Interviewer: This site on a GNAT family acetyltransferase from Bacillales combines a helix rich in charged side chains with a beta strand and a loop. A binder has to displace water from these polar groups and offer something in return. We start from a nanobody, with both chains numbered sequentially rather than by an antibody scheme.

The target is: MEIYFSPEIINPESQILNVVDQNQKAVGYLAIIFTEKKAYVYGHLEDEGVREDFKDLITPYLQGIAKSKTNLELYSYIATGGKN

The starting nanobody is: QVQLQESGGGLVQPGGSLRLSCAASGFTVSKSDMYWVRQAPEKGLEWVSTIFSGGGNTYYKDSVKGRFTVSRDNAKNTLYLQMNSLKPEDAAQYYCAKNRDDSLIFIFNPGAFDYRGQGTQVTVSS

Co-folded model of the target and the binder:
């Protein structure tokens, strides 16, 4: 594992999490917005070379979020590839 | 062109088992994140299970964990969902799904996949 979260904002209603490699280079990010019954996860994977590591890092985190509140629906919309 | 065809649904008694199949063409199943989702008449689309590409890590909705197993057969380019200990609340139209390779839909989206099949019906009589 060569990547980790670098949190920028952690609030009850929103989170912004940079994802960086061991040289602190940004490889992606997540932005999470909570409503009453839903969590919307937006983000981008900038470095396709770490796609599998990115999935392995963020999936347990998102599972933890989905379990933290009863009946919370989680929606994820993460772009990959390119510079989009 | 991506195509997905589900099969293996049917009528089963509570406690019974079914194995769903998802025959895929136009892409390699083992190189794609694959999802099972379901839709019951009283509910919208609901995520059931995920198997990631590559190493094949699997994830499940809490209410099916321990009862359902997602797997794939790379030689047949086919995704499976083994469903054991079926309950009336599992009755639904089941779909396999995938997204385009330039996006990720993580394990808890109830819908919005780029591709899914026409589905297969699972009915659990009580």
């Amino acid at each position: 594992m060569e990547i980790y979260f670098s949190p920028e904002i952690i609030n009850p209603e929103s989170q912004i999490l940079n994802v960086v490699d061991q040289n602190q280079k940004a490889v992606g990010y997540l932005a999470i917005i909570f409503t009453e019954k839903k969590a919307y996860v937006y983000g981008h994977l900038e470095d396709e070379g770490v796609r599998e590591d990115f999935k392995d890092l963020i999936t347990p985190y998102l599972q933890g979020i989905a379990k933290s509140k009863t009946n919370l629906e989680l929606y994820s919309y993460i772009a990959t590839g390119g510079k989009n | 062109q991506v195509q997905l065809q589900e099969s293996g649904g049917g009528l089963v008694q509570p406690g019974g088992s079914l194995r769903l199949s998802c025959a895929a063409s136009g892409f390699t199943v083992s190189k794609s994140d694959m999802y099972w989702v379901r839709q019951a008449p009283e509910k919208g689309l609901e995520w059931v299970s995920t198997i990631f590409s590559g190493g094949g890590n699997t994830y499940y909705k809490d209410s099916v964990k321990g009862r359902f197993t997602v797997s794939r057969d790379n030689a047949k380019n086919t995704l499976y969902l083994q469903m054991n200990s079926l309950k009336p609340e599992d009755a639904a139209q089941y779909y396999c799904a995938k997204n385009r390779d330039d996006s990720l839909i993580f394990i808890f989206n109830p819908g919005a996949f780029d591709y899914r099949g026409q589905g297969t019906q699972v009915t659990v009589s009580s």

How do they meet?

Designer: Every structure and effect here is computed, by comparing predicted interfaces, and none is measured. The binder's CDR1 and CDR2 face the target helix around E52, K55, D56 and T59. CDR3 lies between that helix and the target strand, E73 to A79, and reaches the loop beyond. Each variant is made from, and compared with, the best design so far, the incumbent.

Interviewer: What does F52Y in CDR2 do?

Designer: It is predicted to improve binding, and becomes the incumbent. Phenylalanine rests against target K55. Tyrosine keeps that contact and also reaches target T59, with a hydrogen bond that plausibly explains the gain. In CDR3, new backbone hydrogen bonds form to target R51 and T80, while L104 loses its packing against target I78.

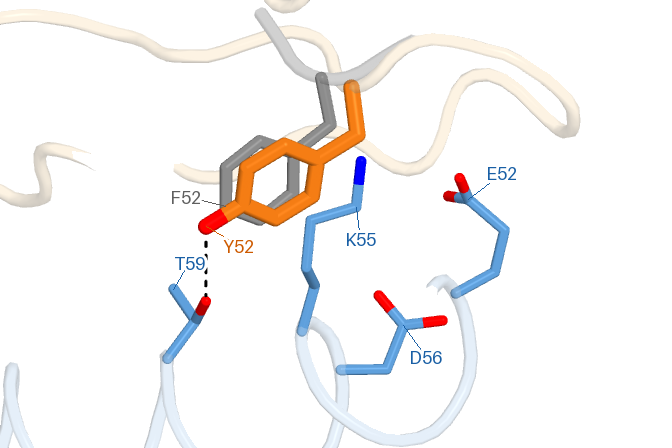
F52Y, with the old side chain in gray, the new one in orange, and target E52, K55, D56 and T59 in blue. Dashes in these pictures mark polar contacts in a single prediction; some don't hold up in repeat predictions, and the text doesn't count them.

Interviewer: What about Y52L, with S103P and N109Y in CDR3?

Designer: This variant is predicted to bind far more weakly, and cannot be placed reliably on the target. In the incumbent, S103 pairs backbones with target T80, and N109 hydrogen-bonds to target S76. Proline lacks a backbone NH, tyrosine is much larger than asparagine, and leucine has no hydroxyl for target T59, so any of the three could contribute.

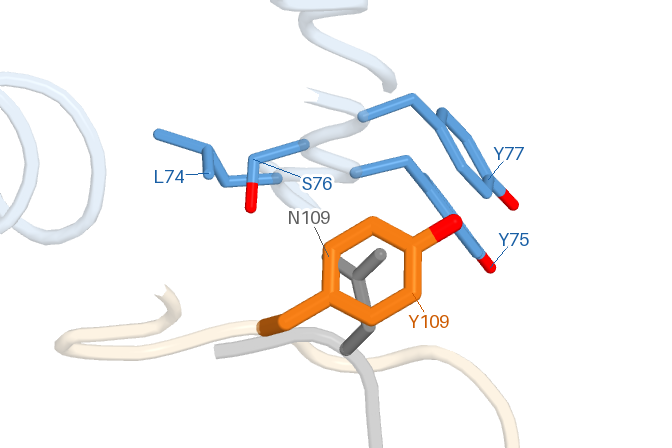
N109Y overlaid on the earlier design's pose, beside target L74, Y75, S76 and Y77.

Interviewer: And Y52L and N109Y with D33N in CDR1?

Designer: Again binding is predicted to be much weaker, with no dependable placement. D33N removes the charge that forms a salt bridge with target K55. Since the loss recurs without proline, the two shared mutations are suspects, though neither is isolated.

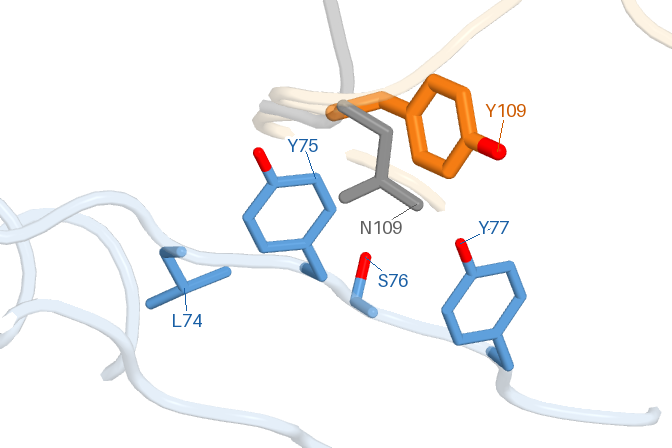
N109Y from this variant, superimposed on the earlier design's pose near target L74 to Y77.

Interviewer: How does Y52D fare with F108S and N109M in CDR3?

Designer: The combination is predicted to impair binding severely, and the complex is uncertain. The incumbent's F108 lies against target L62, Q63 and L74. Two aromatic rings disappear along with the amide that bonds to target S76, probably costing both packing and polar pairing.

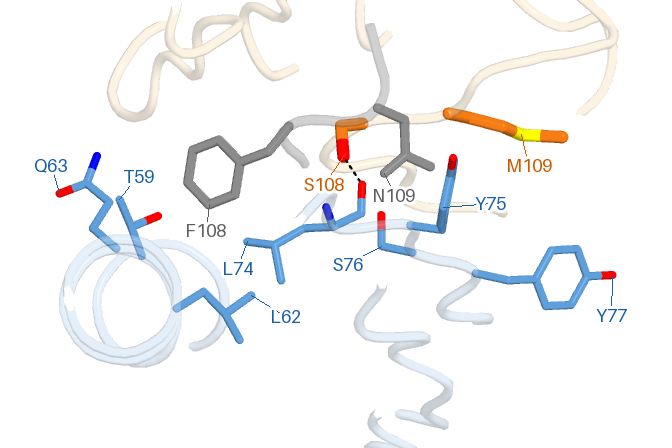
F108S and N109M, with target L62, Q63, L74, Y75 and S76.

Interviewer: What happens with Y59L in CDR2 and I107L in CDR3?

Designer: Weaker binding is predicted, so the F52Y design stays. There, Y59 hydrogen-bonds to target D56 and leans on target T59, while I107 touches target I58. Leucine cannot replace the tyrosine's hydrogen bond, and branches differently from isoleucine. The variant has no trustworthy pose to show which matters.

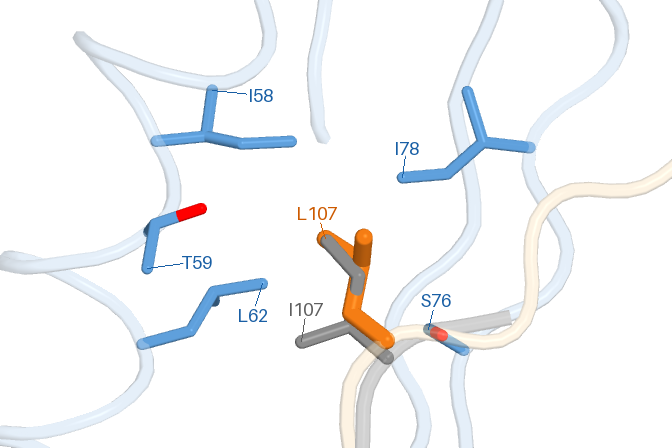
I107L among target I58, T59, L62, S76 and I78.

Interviewer: What about N57S in CDR2, with L104Y and I105L in CDR3?

Designer: This variant is predicted to bind more tightly, and all three mutations carry forward. S57 keeps the hydrogen bond to target D56, and Y104 sits against target A79 as leucine does. L105 retains the backbone pairing with target I78 but loses the packing against it. Such similar contacts do not explain the gain.

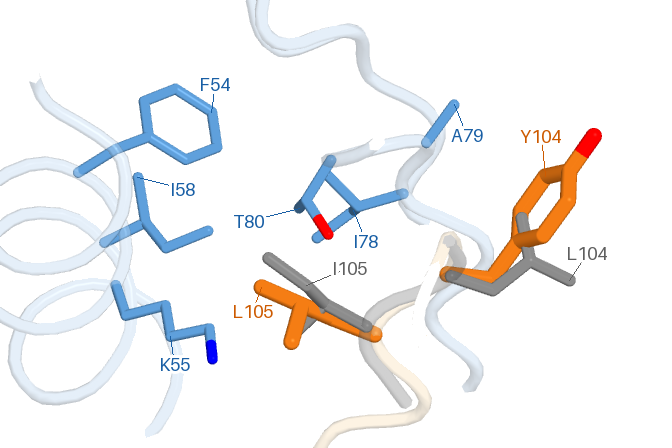
I105L and L104Y, with target F54, K55, I58, I78, A79 and T80.

Interviewer: And S57H, Y59A and S103W?

Designer: They are predicted to impair binding greatly, leaving no clear docking position. Alanine removes the ring that covers target T59 and P60 and the hydroxyl that bonds to target D56. Histidine and tryptophan may also crowd places where small serines approach target D56 and the target loop at T80 and G81.

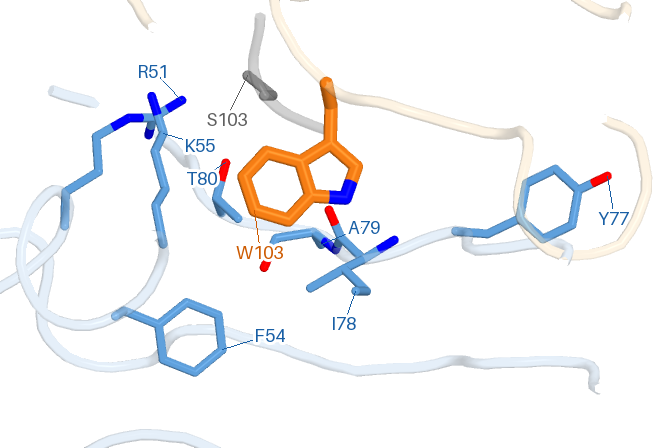
S103W laid onto the earlier design's pose, near target R51, F54, K55 and Y77 to T80.

Interviewer: What follows from K31N, S53D and S103N, one in each CDR?

Designer: Tighter binding is predicted, making this the incumbent. S53 only grazes target E52 and K55, whereas D53 forms salt bridges with target R51 and K55, a good charge match. N103 keeps the backbone bonds to target T80 and G81 and adds packing against G81. N31 brushes target K83, where K31 has no lasting contact, and L105 gains target I58. The credit cannot be divided among them.

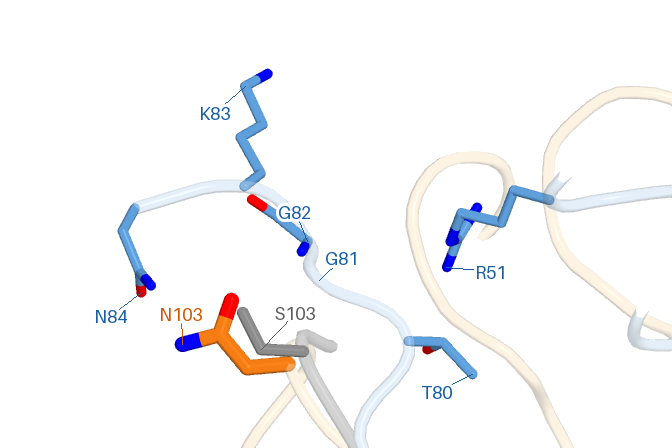
S103N beside target R51 and T80 to N84.

Interviewer: What about V29F in CDR1, with D53S and F108G?

Designer: That variant is predicted to bind more weakly. Position 29 has no stable target contact either way. Serine gives up both salt bridges, and glycine leaves just a trace of contact with target L74. Y52 also loses its packing against target T59, so several losses may add up.

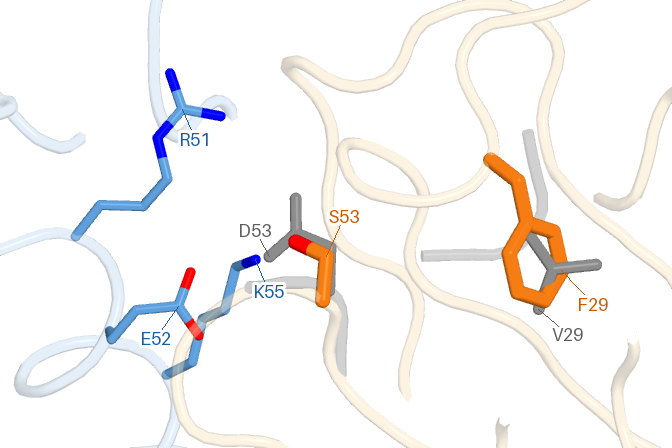
D53S and V29F, with target R51, E52 and K55.

Interviewer: How do S57I, Y59Q and N109S fare?

Designer: Predicted binding is far weaker, and the nanobody's position is unresolved. In the incumbent, S57 and Y59 both hydrogen-bond to target D56. Isoleucine's side chain cannot do so, and glutamine lacks tyrosine's ring. Serine at 109 may also fall short of the backbone of target S76.

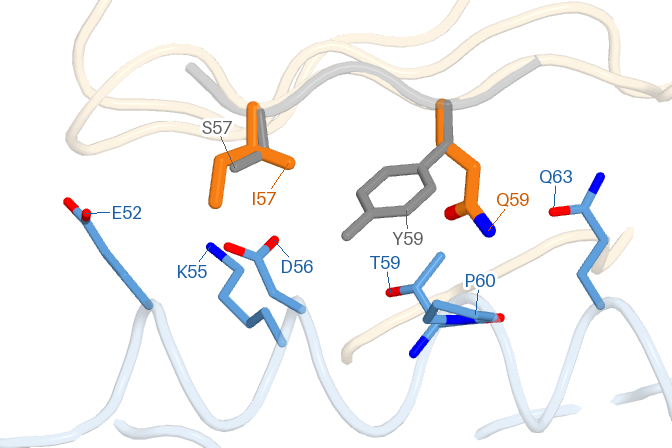
Y59Q and S57I overlaid on the earlier design's pose, near target D56, T59, P60 and Q63.

Interviewer: And D53S, with G111D and F113L in CDR3?

Designer: Predicted binding is about the same, so the incumbent stays. S53 trades the salt bridges for a hydrogen bond to target K55, and positions 111 and 113 make no steady target contact before or after. New packing against target Y77 and I78 accompanies the loss of N109's bond to target S76. The D53 salt bridges appear dispensable in this combination.

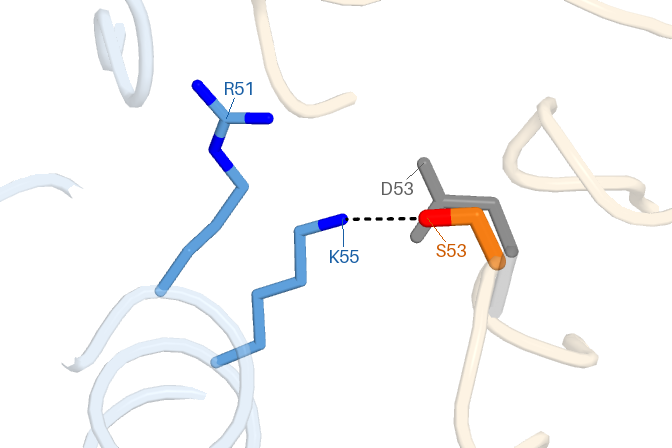
D53S with target R51 and K55.

Interviewer: What do D53F, S57T and F108M do?

Designer: Together they are predicted to impair binding sharply. F53 lies against target R51 without balancing its charge, T57 hardly reaches target D56, and N103 loses target G81. Methionine keeps the same partners as F108, which points tentatively to the CDR2 mutations.

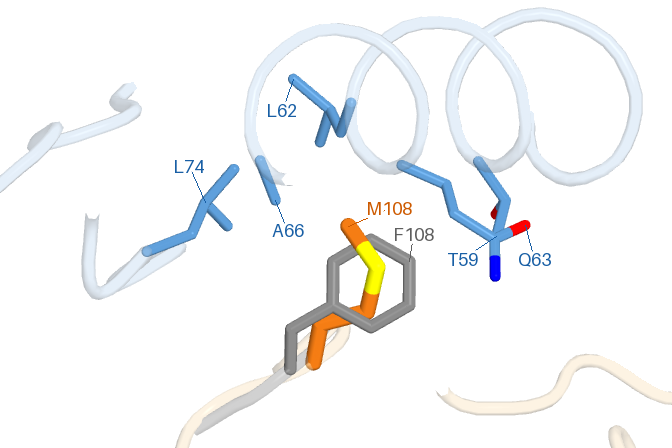
F108M among target T59, L62, Q63, A66 and L74.

Interviewer: What about Y52P, Y59H and F108V?

Designer: This variant is predicted to bind much more weakly, with no reliable arrangement of the complex. Both tyrosines that flank target T59 are replaced, and valine offers less reach at 108. Proline could also distort CDR2.

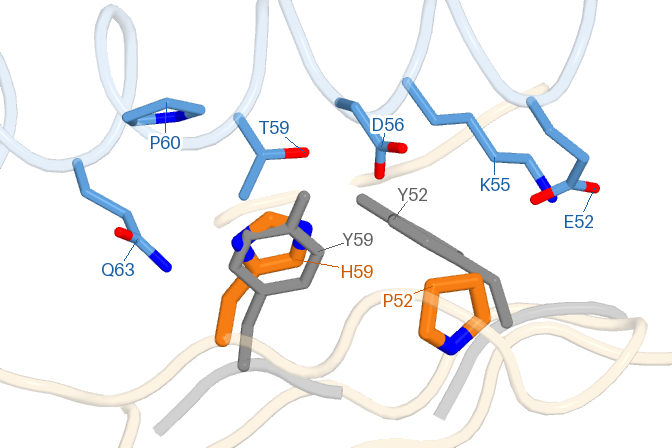
Y59H and Y52P, with target K55, D56, T59 and P60.

Interviewer: And F106P with G111D, both in CDR3?

Designer: They leave predicted binding essentially unchanged and are not kept. F106 rests on target Y77, while P106 instead makes a backbone hydrogen bond to target S76. I107 loses its own bond to that residue, and D53 its salt bridge to target R51. D111 finds no steady partner. The ring at 106 seems unnecessary here.

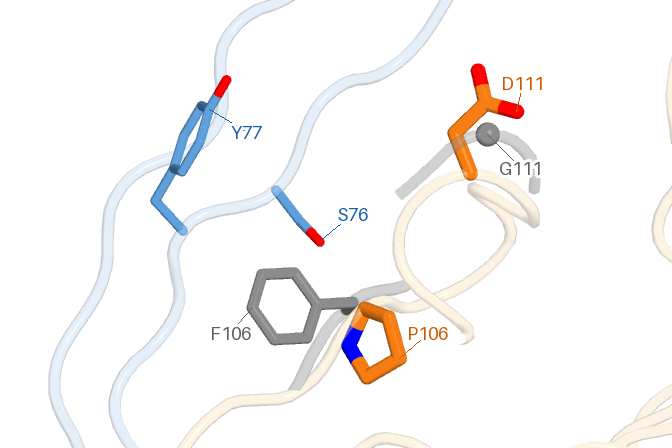
F106P and G111D, with target S76 and Y77.

Interviewer: What if Y52F, D53S and L105I restore three starting residues?

Designer: The reversions are predicted to impair binding. F52 still touches target K55 and T59 but loses the hydrogen bond, S53 has only a hydrogen bond to target K55, and N103 lets go of target G81. I105 exchanges packing against target I58 for target F54, I78 and T80, apparently without making up for the polar losses.

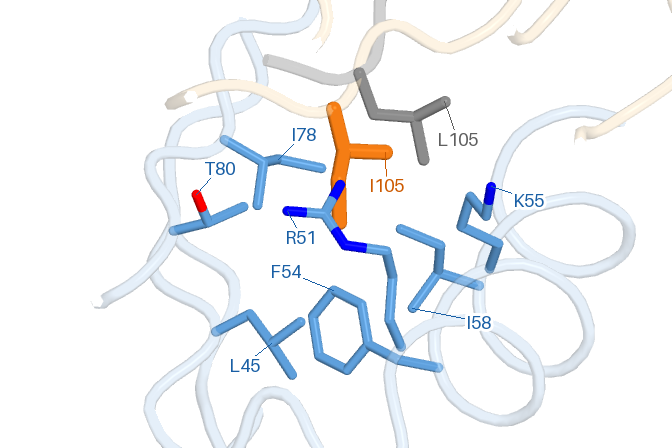
L105I among target F54, K55, I58, I78 and T80.

Interviewer: What does F108G do alone?

Designer: It is predicted to impair binding, and the incumbent stands. Removing the ring gives up packing against target L62 and Q63 and nearly all contact with target L74. The backbone bonds from Y60 to target Q63 and from N103 to target G81 also go. In this background, the ring's loss seems to go uncompensated.

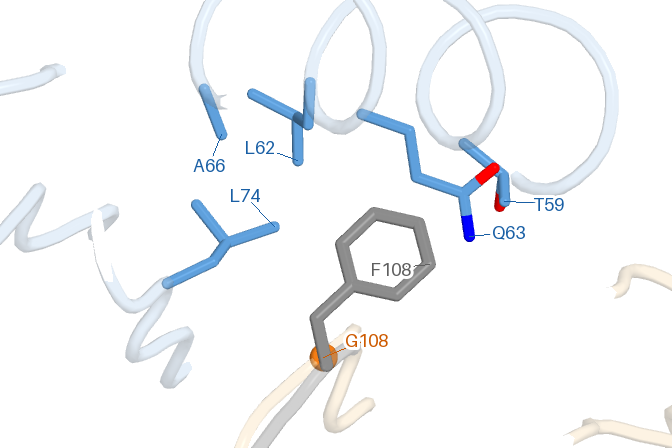
F108G with target T59, L62, Q63, A66 and L74.

Interviewer: And F108G with F113L?

Designer: The pair is predicted to bind more tightly, and becomes the incumbent. G108 again only skims target L74. I107 gains packing against target T59 and L105 against target I78, while some contacts with target P60, Q63 and K67 are lost. Both gains also appear in weaker variants, so the contacts do not explain the result.

F113L is the only difference from the previous variant, yet neither residue at 113 steadily touches the target. It may alter how CDR3 settles once glycine makes the loop more flexible. The earlier variant with F113L and an intact F108 shows no predicted gain, so the benefit seems to depend on context.

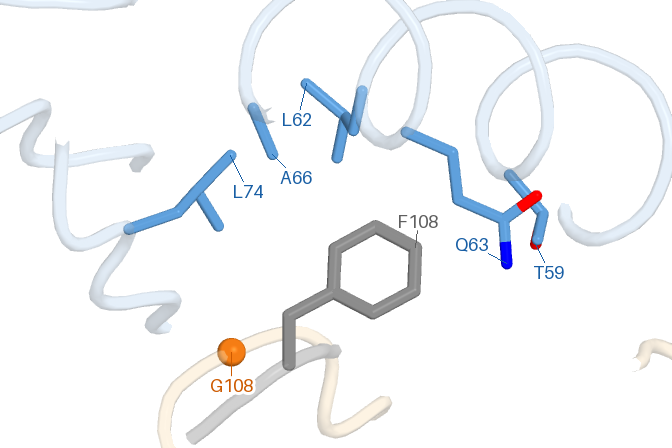
F108G in this variant, near target T59, L62, Q63, A66 and L74.

Interviewer: Which design is best overall?

Designer: This last one, which is predicted to bind far more tightly than the start, with a confidently modelled interface. It carries K31N, F52Y, S53D, N57S, S103N, L104Y, I105L, F108G and F113L.

Its sequence is: QVQLQESGGGLVQPGGSLRLSCAASGFTVSNSDMYWVRQAPEKGLEWVSTIYDGGGSTYYKDSVKGRFTVSRDNAKNTLYLQMNSLKPEDAAQYYCAKNRDDNYLFIGNPGALDYRGQGTQVTVSS

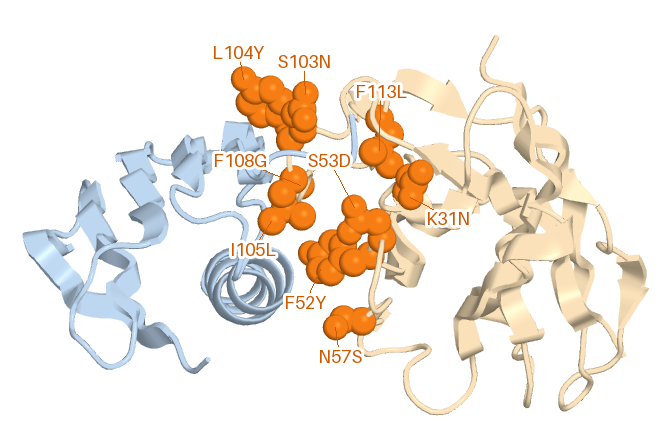
The whole final complex, with the target pale blue, the binder pale orange, and side chains that differ from the start as orange spheres.

Interviewer: What does this target want from a binder?

Designer: Against the helix, the predictions favor polar partners supported by aromatic packing. The clearest case is tyrosine at binder position 52, which covers target K55 and hydrogen-bonds to target T59. A small polar residue at 57 and tyrosine at 59 serve target D56. Aspartate at 33 pairs with target K55, and aspartate at 53 with target R51 and K55, although serine at 53 is tolerated in one combination.

Along the strand and loop, they favor a CDR3 that bonds through its backbone: N103 to target T80 and G81, L105 to target I78, I107 to target S76 and N109 to target L74. Aliphatic side chains at 105 and 107 pack between helix and strand, and Y104 covers target I78 and A79. Position 108 favors phenylalanine over glycine while 113 is phenylalanine, but the best design pairs glycine with leucine at 113.

The predictions disfavor combinations that remove the tyrosines at 52 or 59, put bulky residues at 53 or 57, place proline or tryptophan at 103, or replace N109. Those warnings come from grouped mutations, so they apply more firmly to the combinations than to any single residue.